Student: The target is a carrier domain-containing protein from Pseudomonadota: MKTETMLIQILESVIGVKKVTGDTRFLDIGGNSLNLVEVLKQIKAKTGVAPSPRLFFDKTRSTVAALSAEIDTLREMSSAAAPVAG

The starting nanobody, numbered sequentially along its chain, is: QVQLQESGGGSVQPGGSLTLSCAASGYTDNIYIYGWFRQAPGKENEGVAAIQPEDGIITYADSVKGRFTISRDNAKDTVYLRMNSLKPEDTAIYYCASVGDDDEEDGWFPYWGQGTQVTVSS

This is the structural model for those sequences.
């Protein structure tokens, strides 16, 4: 599953919204500190990594596309040094 | 790692008040979010309130806005949830959670306390 698709599914489920796209920013769809806790939990459960919570509140780096790219970067770094689990 | 200890739960009548406390210990310097969550019997875990220690930004679930207040003791690693105008639907086990601002290894998991029971009934 493409990371962006996975993140869209998590955001739609946790925040309870529809029509999330790569250009969508976390705060613009009702993202906040409260639902971010569950979003990070689900990202970690599915990918073994989690991006910094600060990125989700960043005006330019909190789009789904930007967060997905960060998740991919963290996964590549983790995969190069660690076993598959997680 | 972070340890979280909730306290202050109990039984009250509808309309009553309780204040929950969450004491954090361990590696608390980089905690970015404290949150309160609750799980009622037969229901999924629900977010209640969150606070960002650095900026003081606070978020509430719609179901508790105007009734609950989250706050933090600046001198201690302790977070509070003041619950007023309690309703039977507020009955749940309340959990404190924290998320660190460090993305190395396992620093991104929310840490959870053991929970404290709140019961609102006649």
């Amino acid at each position: 599953m493409k990371t962006e698709t996975m993140l869209i599914q998590i955001l739609e489920s946790v925040i309870g919204v529809k029509k999330v796209t790569g250009d969508t920013r976390f705060l613009d769809i009702g993202g906040n500190s409260l639902n971010l806790v569950e979003v990070l939990k689900q990202i970690k459960a599915k990918t073994g990594v989690a991006p910094s919570p600060r990125l989700f509140f960043d005006k330019t780096r909190s789009t789904v596309a930007a967060l997905s790219a960060e998740i991919d970067t963290l996964r590549e770094m983790s995969s190069a040094a660690a076993p598959v689990a997680g | 790692q972070v340890q979280l200890q909730e306290s202050g739960g109990g039984s009250v009548q509808p309309g009553g008040s309780l204040t929950l406390s969450c004491a954090a210990s361990g590696y608390t310097d980089n905690i970015y979010i404290y949150g309160w969550f609750r799980q009622a019997p037969g229901k999924e875990n629900e977010g209640v309130a969150a606070i960002q220690p650095e900026d003081g930004i606070i978020t509430y679930a719609d179901s508790v806005k105007g009734r609950f207040t989250i706050s933090r003791d600046n001198a201690k690693d302790t977070v509070y949830l003041r619950m007023n105008s309690l309703k039977p639907e507020d009955t749940a086990i309340y959990y404190c959670a924290s998320v660190g601002d460090d993305d190395e290894e396992d620093g991104w998991f929310p840490y959870w306390g053991q929970g404290t029971q709140v019961t609102v009934s006649s």

How does it sit?

Tutor: Its CDR1 residue Y32 lies against target P53, R54 and F57. Binder I33, F37, A50 and T59 cover the target's N32 to V37 stretch, and CDR2 residue Q52 hydrogen-bonds to target S33. Binder E54 and D101 form salt bridges with target R54, and D101 also hydrogen-bonds to target S52. In CDR3, V99, W108, F109 and P110 meet target V37, K41, K44, A50, S52 and P53. All structures and outcomes here are computed by a prediction model, not measured in an assay.

Student: With that as the template, what do binder substitutions Y32->W, I33->S and D101->G do?

Tutor: Predicted binding is weaker. W32 keeps the tyrosine's contacts and also reaches target S33 and L36, but the smaller side chain at binder 33 loses its hold. G101 gives up the hydrogen bond and salt bridge, and binder W108 leaves target A50. Those losses probably outweigh the wider aromatic contact.

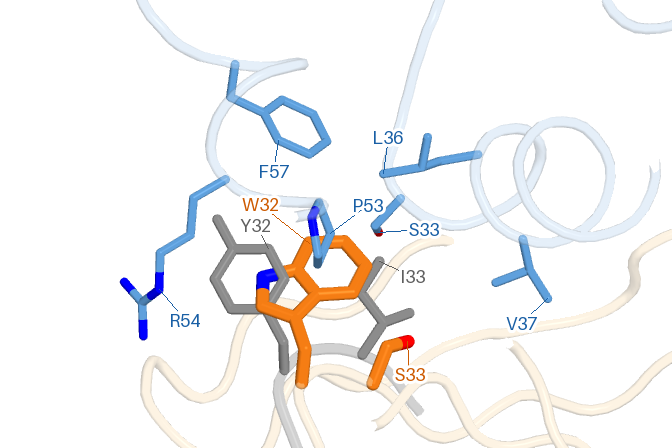
Y32->W and I33->S near target S33, L36, P53, R54 and F57, with old side chains gray, new ones orange and target residues blue. Only one of the repeated predictions is pictured each time, with dashes for its possible hydrogen bonds; only those that persist from model to model count as bonds in the text.

Student: What about Q52->Y, D101->E and W108->I?

Tutor: This mutant has much weaker predicted binding, and the model cannot place it reliably. Binder Q52's hydrogen bond, D101's polar contacts and W108's broad ring are all altered at once, so none can be singled out.

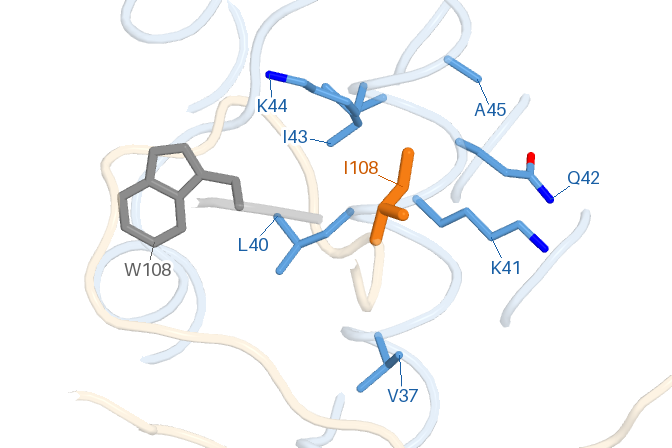
W108->I near target L40, K41 and K44, with the mutant laid onto the template's pose.

Student: And D29->E, G107->Q and W108->A?

Tutor: Predicted binding is stronger, and this becomes the template. Binder A108 meets target L40, where the tryptophan lay against target A50, S52 and P53. Q107 grazes target A50, while position 29 in CDR1 still has no lasting contact. Removing the bulky ring may let CDR3 settle better, though the substitutions share the credit.

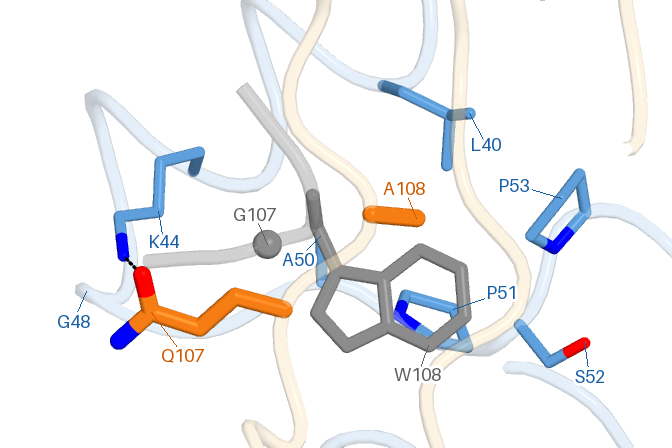
W108->A and G107->Q near target L40, A50, S52 and P53.

Student: What happens with Y32->F, A50->M, V99->I and D106->Y?

Tutor: The predicted binding becomes much weaker. Binder F32, M50 and I99 keep their predecessors' partners, while Y106 brushes target K44 instead of A50 and L74. Binder F109 gains target V37, and framework F37 loses target L34. Larger side chains may shift the fit, but these modest contact changes do not explain so large a drop.

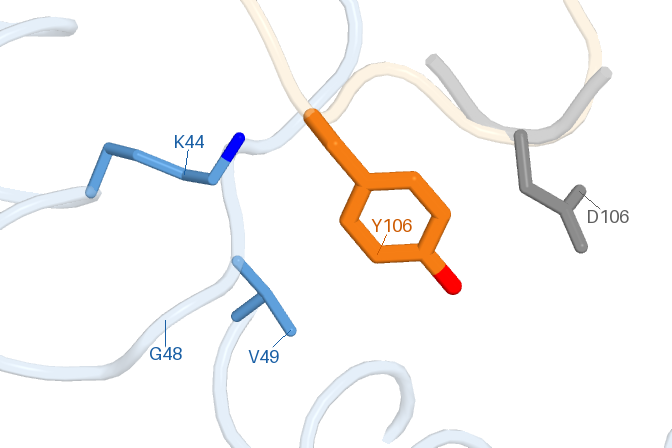
D106->Y near target K44, G48 and V49, with the template laid onto the mutant's pose.

Student: How do Y32->N, G100->E, D101->Y and P110->K fare?

Tutor: They leave predicted binding far weaker, with no trustworthy pose. Binder 32 loses its ring and 101 its negative charge, both of which faced target R54. That is a plausible cause, though the new charges at 100 and 110 could contribute.

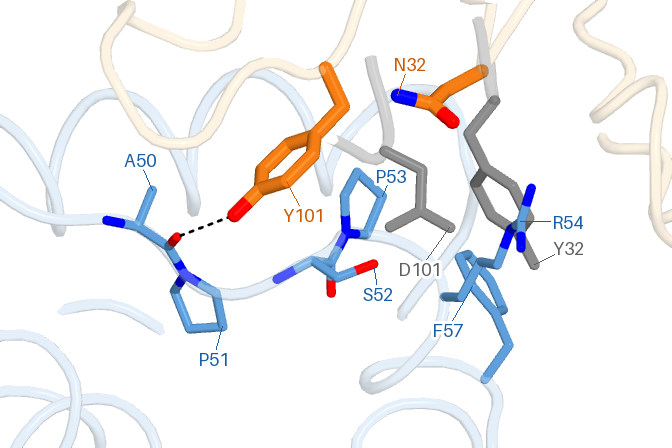
D101->Y and Y32->N near target S52, P53, R54 and F57.

Student: What does G100->D do alone?

Tutor: Predicted binding is about the same, so the template stays. Like the glycine, the aspartate only skims target P53. Framework W112 picks up target K41 without evident benefit. This CDR3 position appears to have room for a side chain.

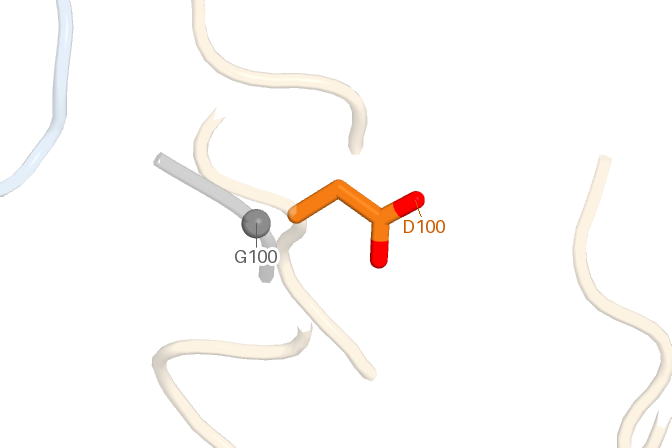
G100->D, with no target residue close enough to be drawn.

Student: And D101->W alone?

Tutor: Much weaker predicted binding follows, and the pose becomes uncertain. Binder D101 offered a small carboxylate to the hydroxyl of target S52 and the positive charge of R54. Tryptophan is bulky and uncharged, so lost polar pairing, crowding or both could be responsible. Here the effect belongs to a single substitution.

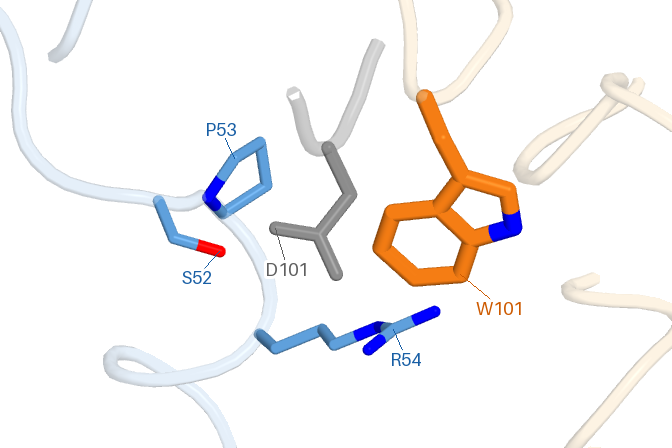
D101->W near target S52, P53 and R54.

Student: What comes of A50->L, E54->P, D106->I and F109->L?

Tutor: There is little change in predicted binding, and the template stands. Binder L50 still meets target S33 and L34. I106 contacts target L55 and forms a backbone hydrogen bond with target S52, while binder I33 gains target L36, V37 and F57.

Against that, P54 loses the salt bridge and L109 its faint contact with target K44. Binder Q52 loses its hydrogen bond, Y32 leaves target F57, and F37 leaves target L34. Gains and losses seem to cancel.

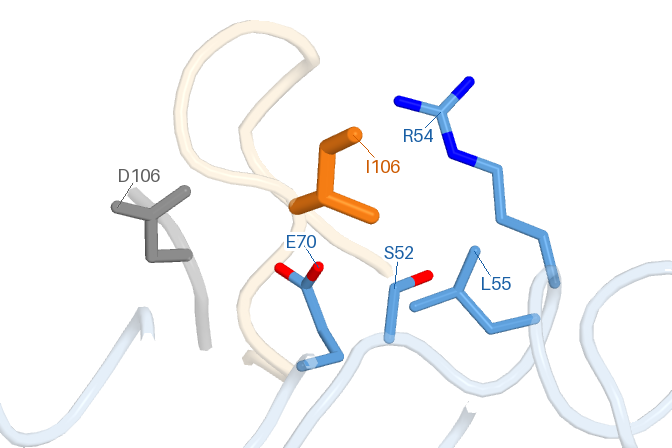
D106->I near target S52, R54, L55 and E70, with the template laid onto the mutant's pose.

Student: How about Y32->N, A50->V, G100->A and D106->E?

Tutor: For this mutant, predicted binding is much weaker. Asparagine at binder 32 holds none of the ring's contacts with target P53, R54 and F57. V50 keeps its partners, A100 makes no lasting contact, and E106 only brushes its surroundings. Binder I33, F37 and D101 also lose some packing. The missing ring is a likely contributor, although it is not isolated.

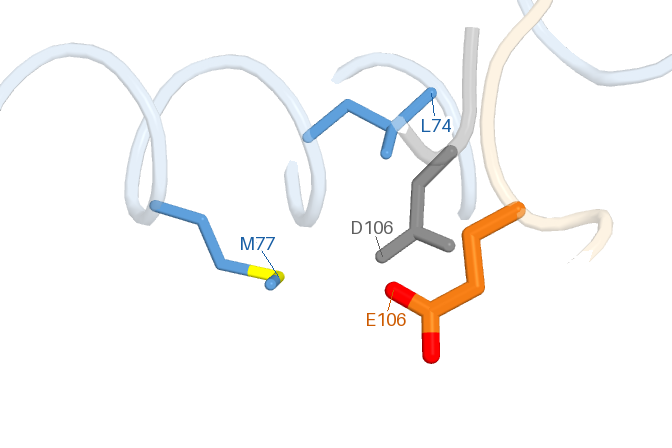
D106->E near target L74 and M77, with the template laid onto the mutant's pose.

Student: What do Q52->R, V99->A, D101->E and F109->L give?

Tutor: Far weaker predicted binding, without a dependable placement. Binder Q52 bonded to target S33, and V99 lay against target P53. Glutamate keeps the charge at 101 but is longer, which might spoil the geometry. Both mutants containing it also change binder Q52, however, so their effects cannot be separated.

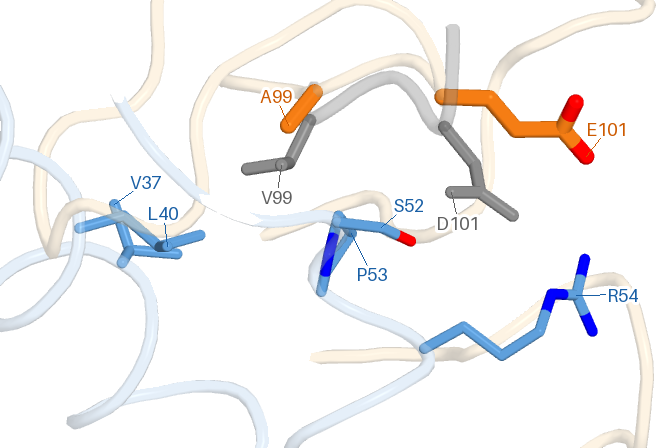
D101->E and V99->A near target V37, L40, S52, P53 and R54, with the mutant laid onto the template's pose.

Student: And I33->G, V99->I and G100->R?

Tutor: Again predicted binding is much weaker and the pose unresolved. Glycine removes the binder side chain that covered target S33, I99 adds bulk by target P53, and R100 brings positive charge toward a face bearing target R54. Any of these could matter.

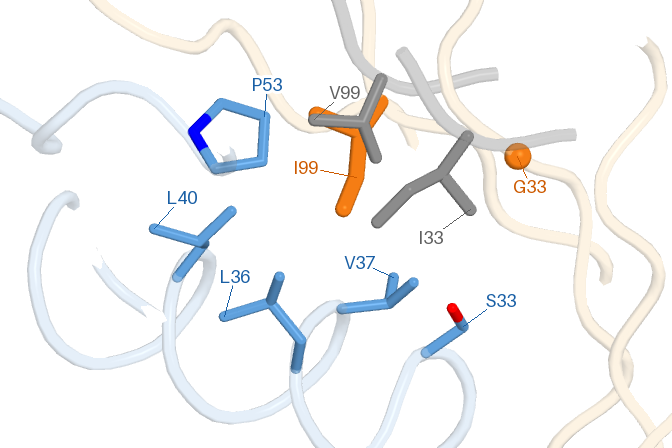
V99->I and I33->G near target S33, L36, V37, L40 and P53.

Student: What about Y32->F by itself?

Tutor: It makes predicted binding stronger and is carried into the template. The ring still rests against target P53, R54 and F57, so the hydroxyl seems unnecessary on this largely nonpolar patch. Binder Q107 now contacts target V49 and hydrogen-bonds to the backbone of target A50, suggesting a small adjustment of the fit. The earlier drop in a mutant containing F32 therefore probably came from the accompanying substitutions.

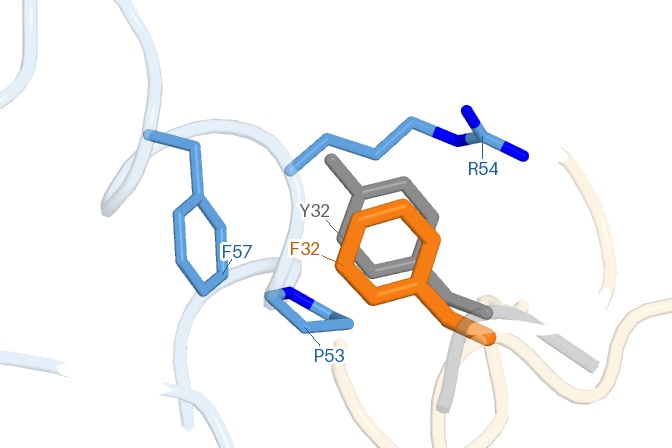
Y32->F near target P53, R54 and F57.

Student: How do T59->E, E105->D and A108->V turn out?

Tutor: Predicted binding is weaker than the template's. Binder A108 nestled against target L40 and A50, with a backbone hydrogen bond to the latter. V108 holds none of this, perhaps because its branched side chain hinders close approach. E59 keeps target N32 and L34, while D105 loses a faint contact with target L74. Binder Q107 also leaves target V49, and F37 leaves target L34.

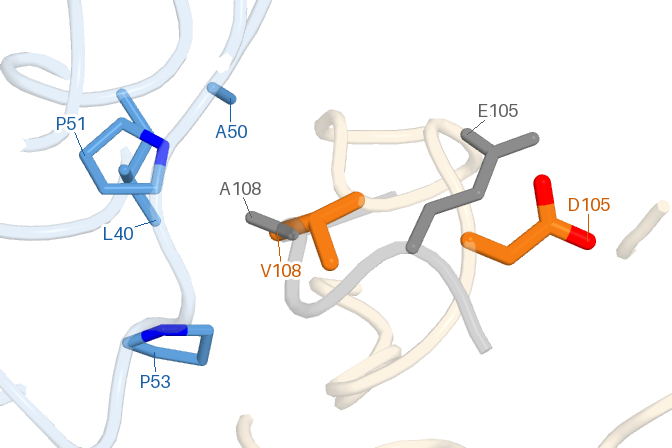
A108->V and E105->D near target L40, A50, P51 and P53.

Student: What happens with G100->L, E104->A, D106->G and P110->L?

Tutor: The result is stronger predicted binding, and all are carried forward. Binder D106 sat near target E70, a pairing of like charges. G106 removes it and makes a backbone hydrogen bond with target S52. L110 reaches target L40 and K41, where the proline no longer had lasting contact, and D101 gains target P53. L100 and A104 have no firm partners, and Q107 loses its hydrogen bond. Less repulsion and added hydrophobic contact are plausible causes, though neither is isolated.

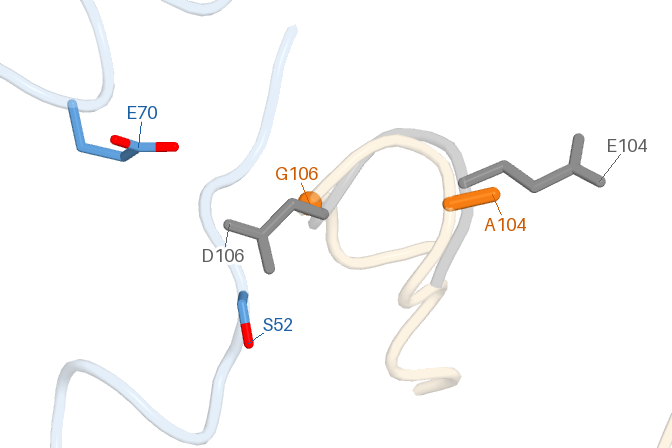
D106->G and E104->A near target S52 and E70.

Student: And G106->T?

Tutor: Predicted binding is essentially unchanged, so the template keeps glycine. Threonine preserves the backbone bond to target S52, which suggests that glycine's flexibility is not required. Binder V99 gains target V37, and E105 forms a salt bridge with target R54, yet these additions bring no clear advantage.

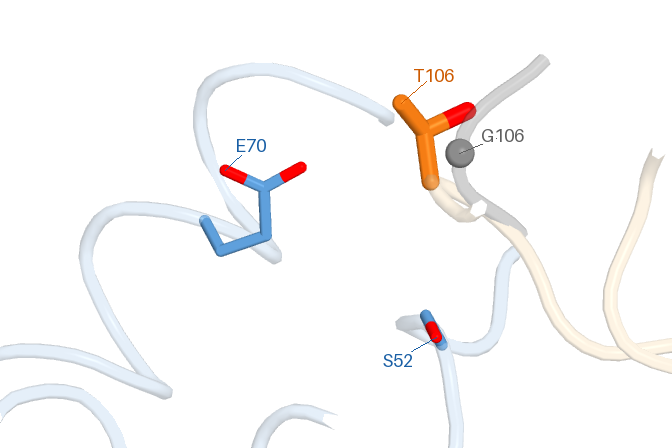
G106->T near target S52 and E70.

Student: What do V99->W, Q107->F and F109->R do?

Tutor: They make predicted binding much weaker. Binder W99 keeps target L40 but trades P53 for V37. F107 keeps target V49 but trades L74 for S78, and R109 loses a light contact with target K44, whose charge it shares. Binder G106 loses its backbone bond, D101 leaves target P53, and A108 leaves target L40. The larger rings may push CDR3 out of place.

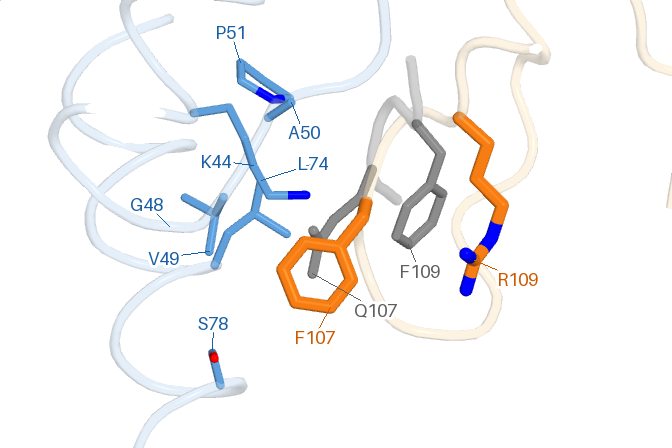
Q107->F and F109->R near target K44, V49, A50, L74 and S78.

Student: Which design is best overall, and what does this target want?

Tutor: The best is the current template: QVQLQESGGGSVQPGGSLTLSCAASGYTENIFIYGWFRQAPGKENEGVAAIQPEDGIITYADSVKGRFTISRDNAKDTVYLRMNSLKPEDTAIYYCASVLDDDAEGQAFLYWGQGTQVTVSS

It carries D29->E, Y32->F, G100->L, E104->A, D106->G, G107->Q, W108->A and P110->L. Its modelled interface is confident, and its predicted binding is much stronger than the starting design's.

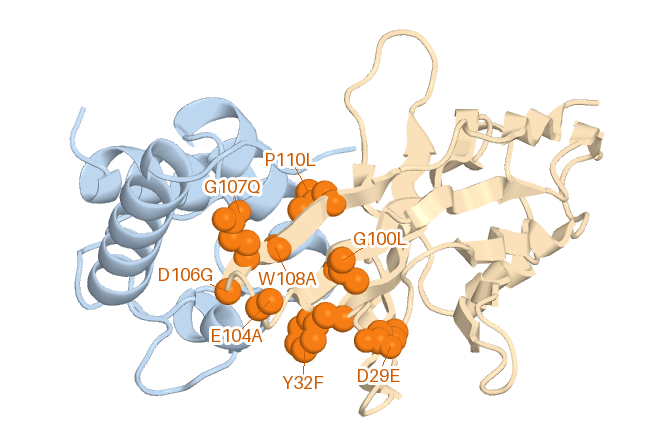
The whole final complex, with the target pale blue, the binder pale orange and side chains that differ from the start as orange spheres.

Tutor: The predictions favor an aromatic ring at binder 32, preferably phenylalanine, against target P53, R54 and F57, and aspartate at 101 for target S52 and R54. These have the clearest support.

With less certainty, they favor an uncharged residue at binder 106 with its backbone against target S52, glutamine at 107 by target V49 and L74, and a small alanine at 108 beside target L40 and A50. Valine at 99 and leucine at 110 add hydrophobic contact around target L40. Binder I33, F37, A50, Q52 and T59 cover the target's N32 to V37 stretch. Binder E54's salt bridge seems replaceable, and position 100 tolerates some variety.

The predictions argue against replacing D101 or losing the ring at 32 and, more tentatively, against shrinking I33, adding bulk at 99 or 108, or placing negative charge at 106 near target E70.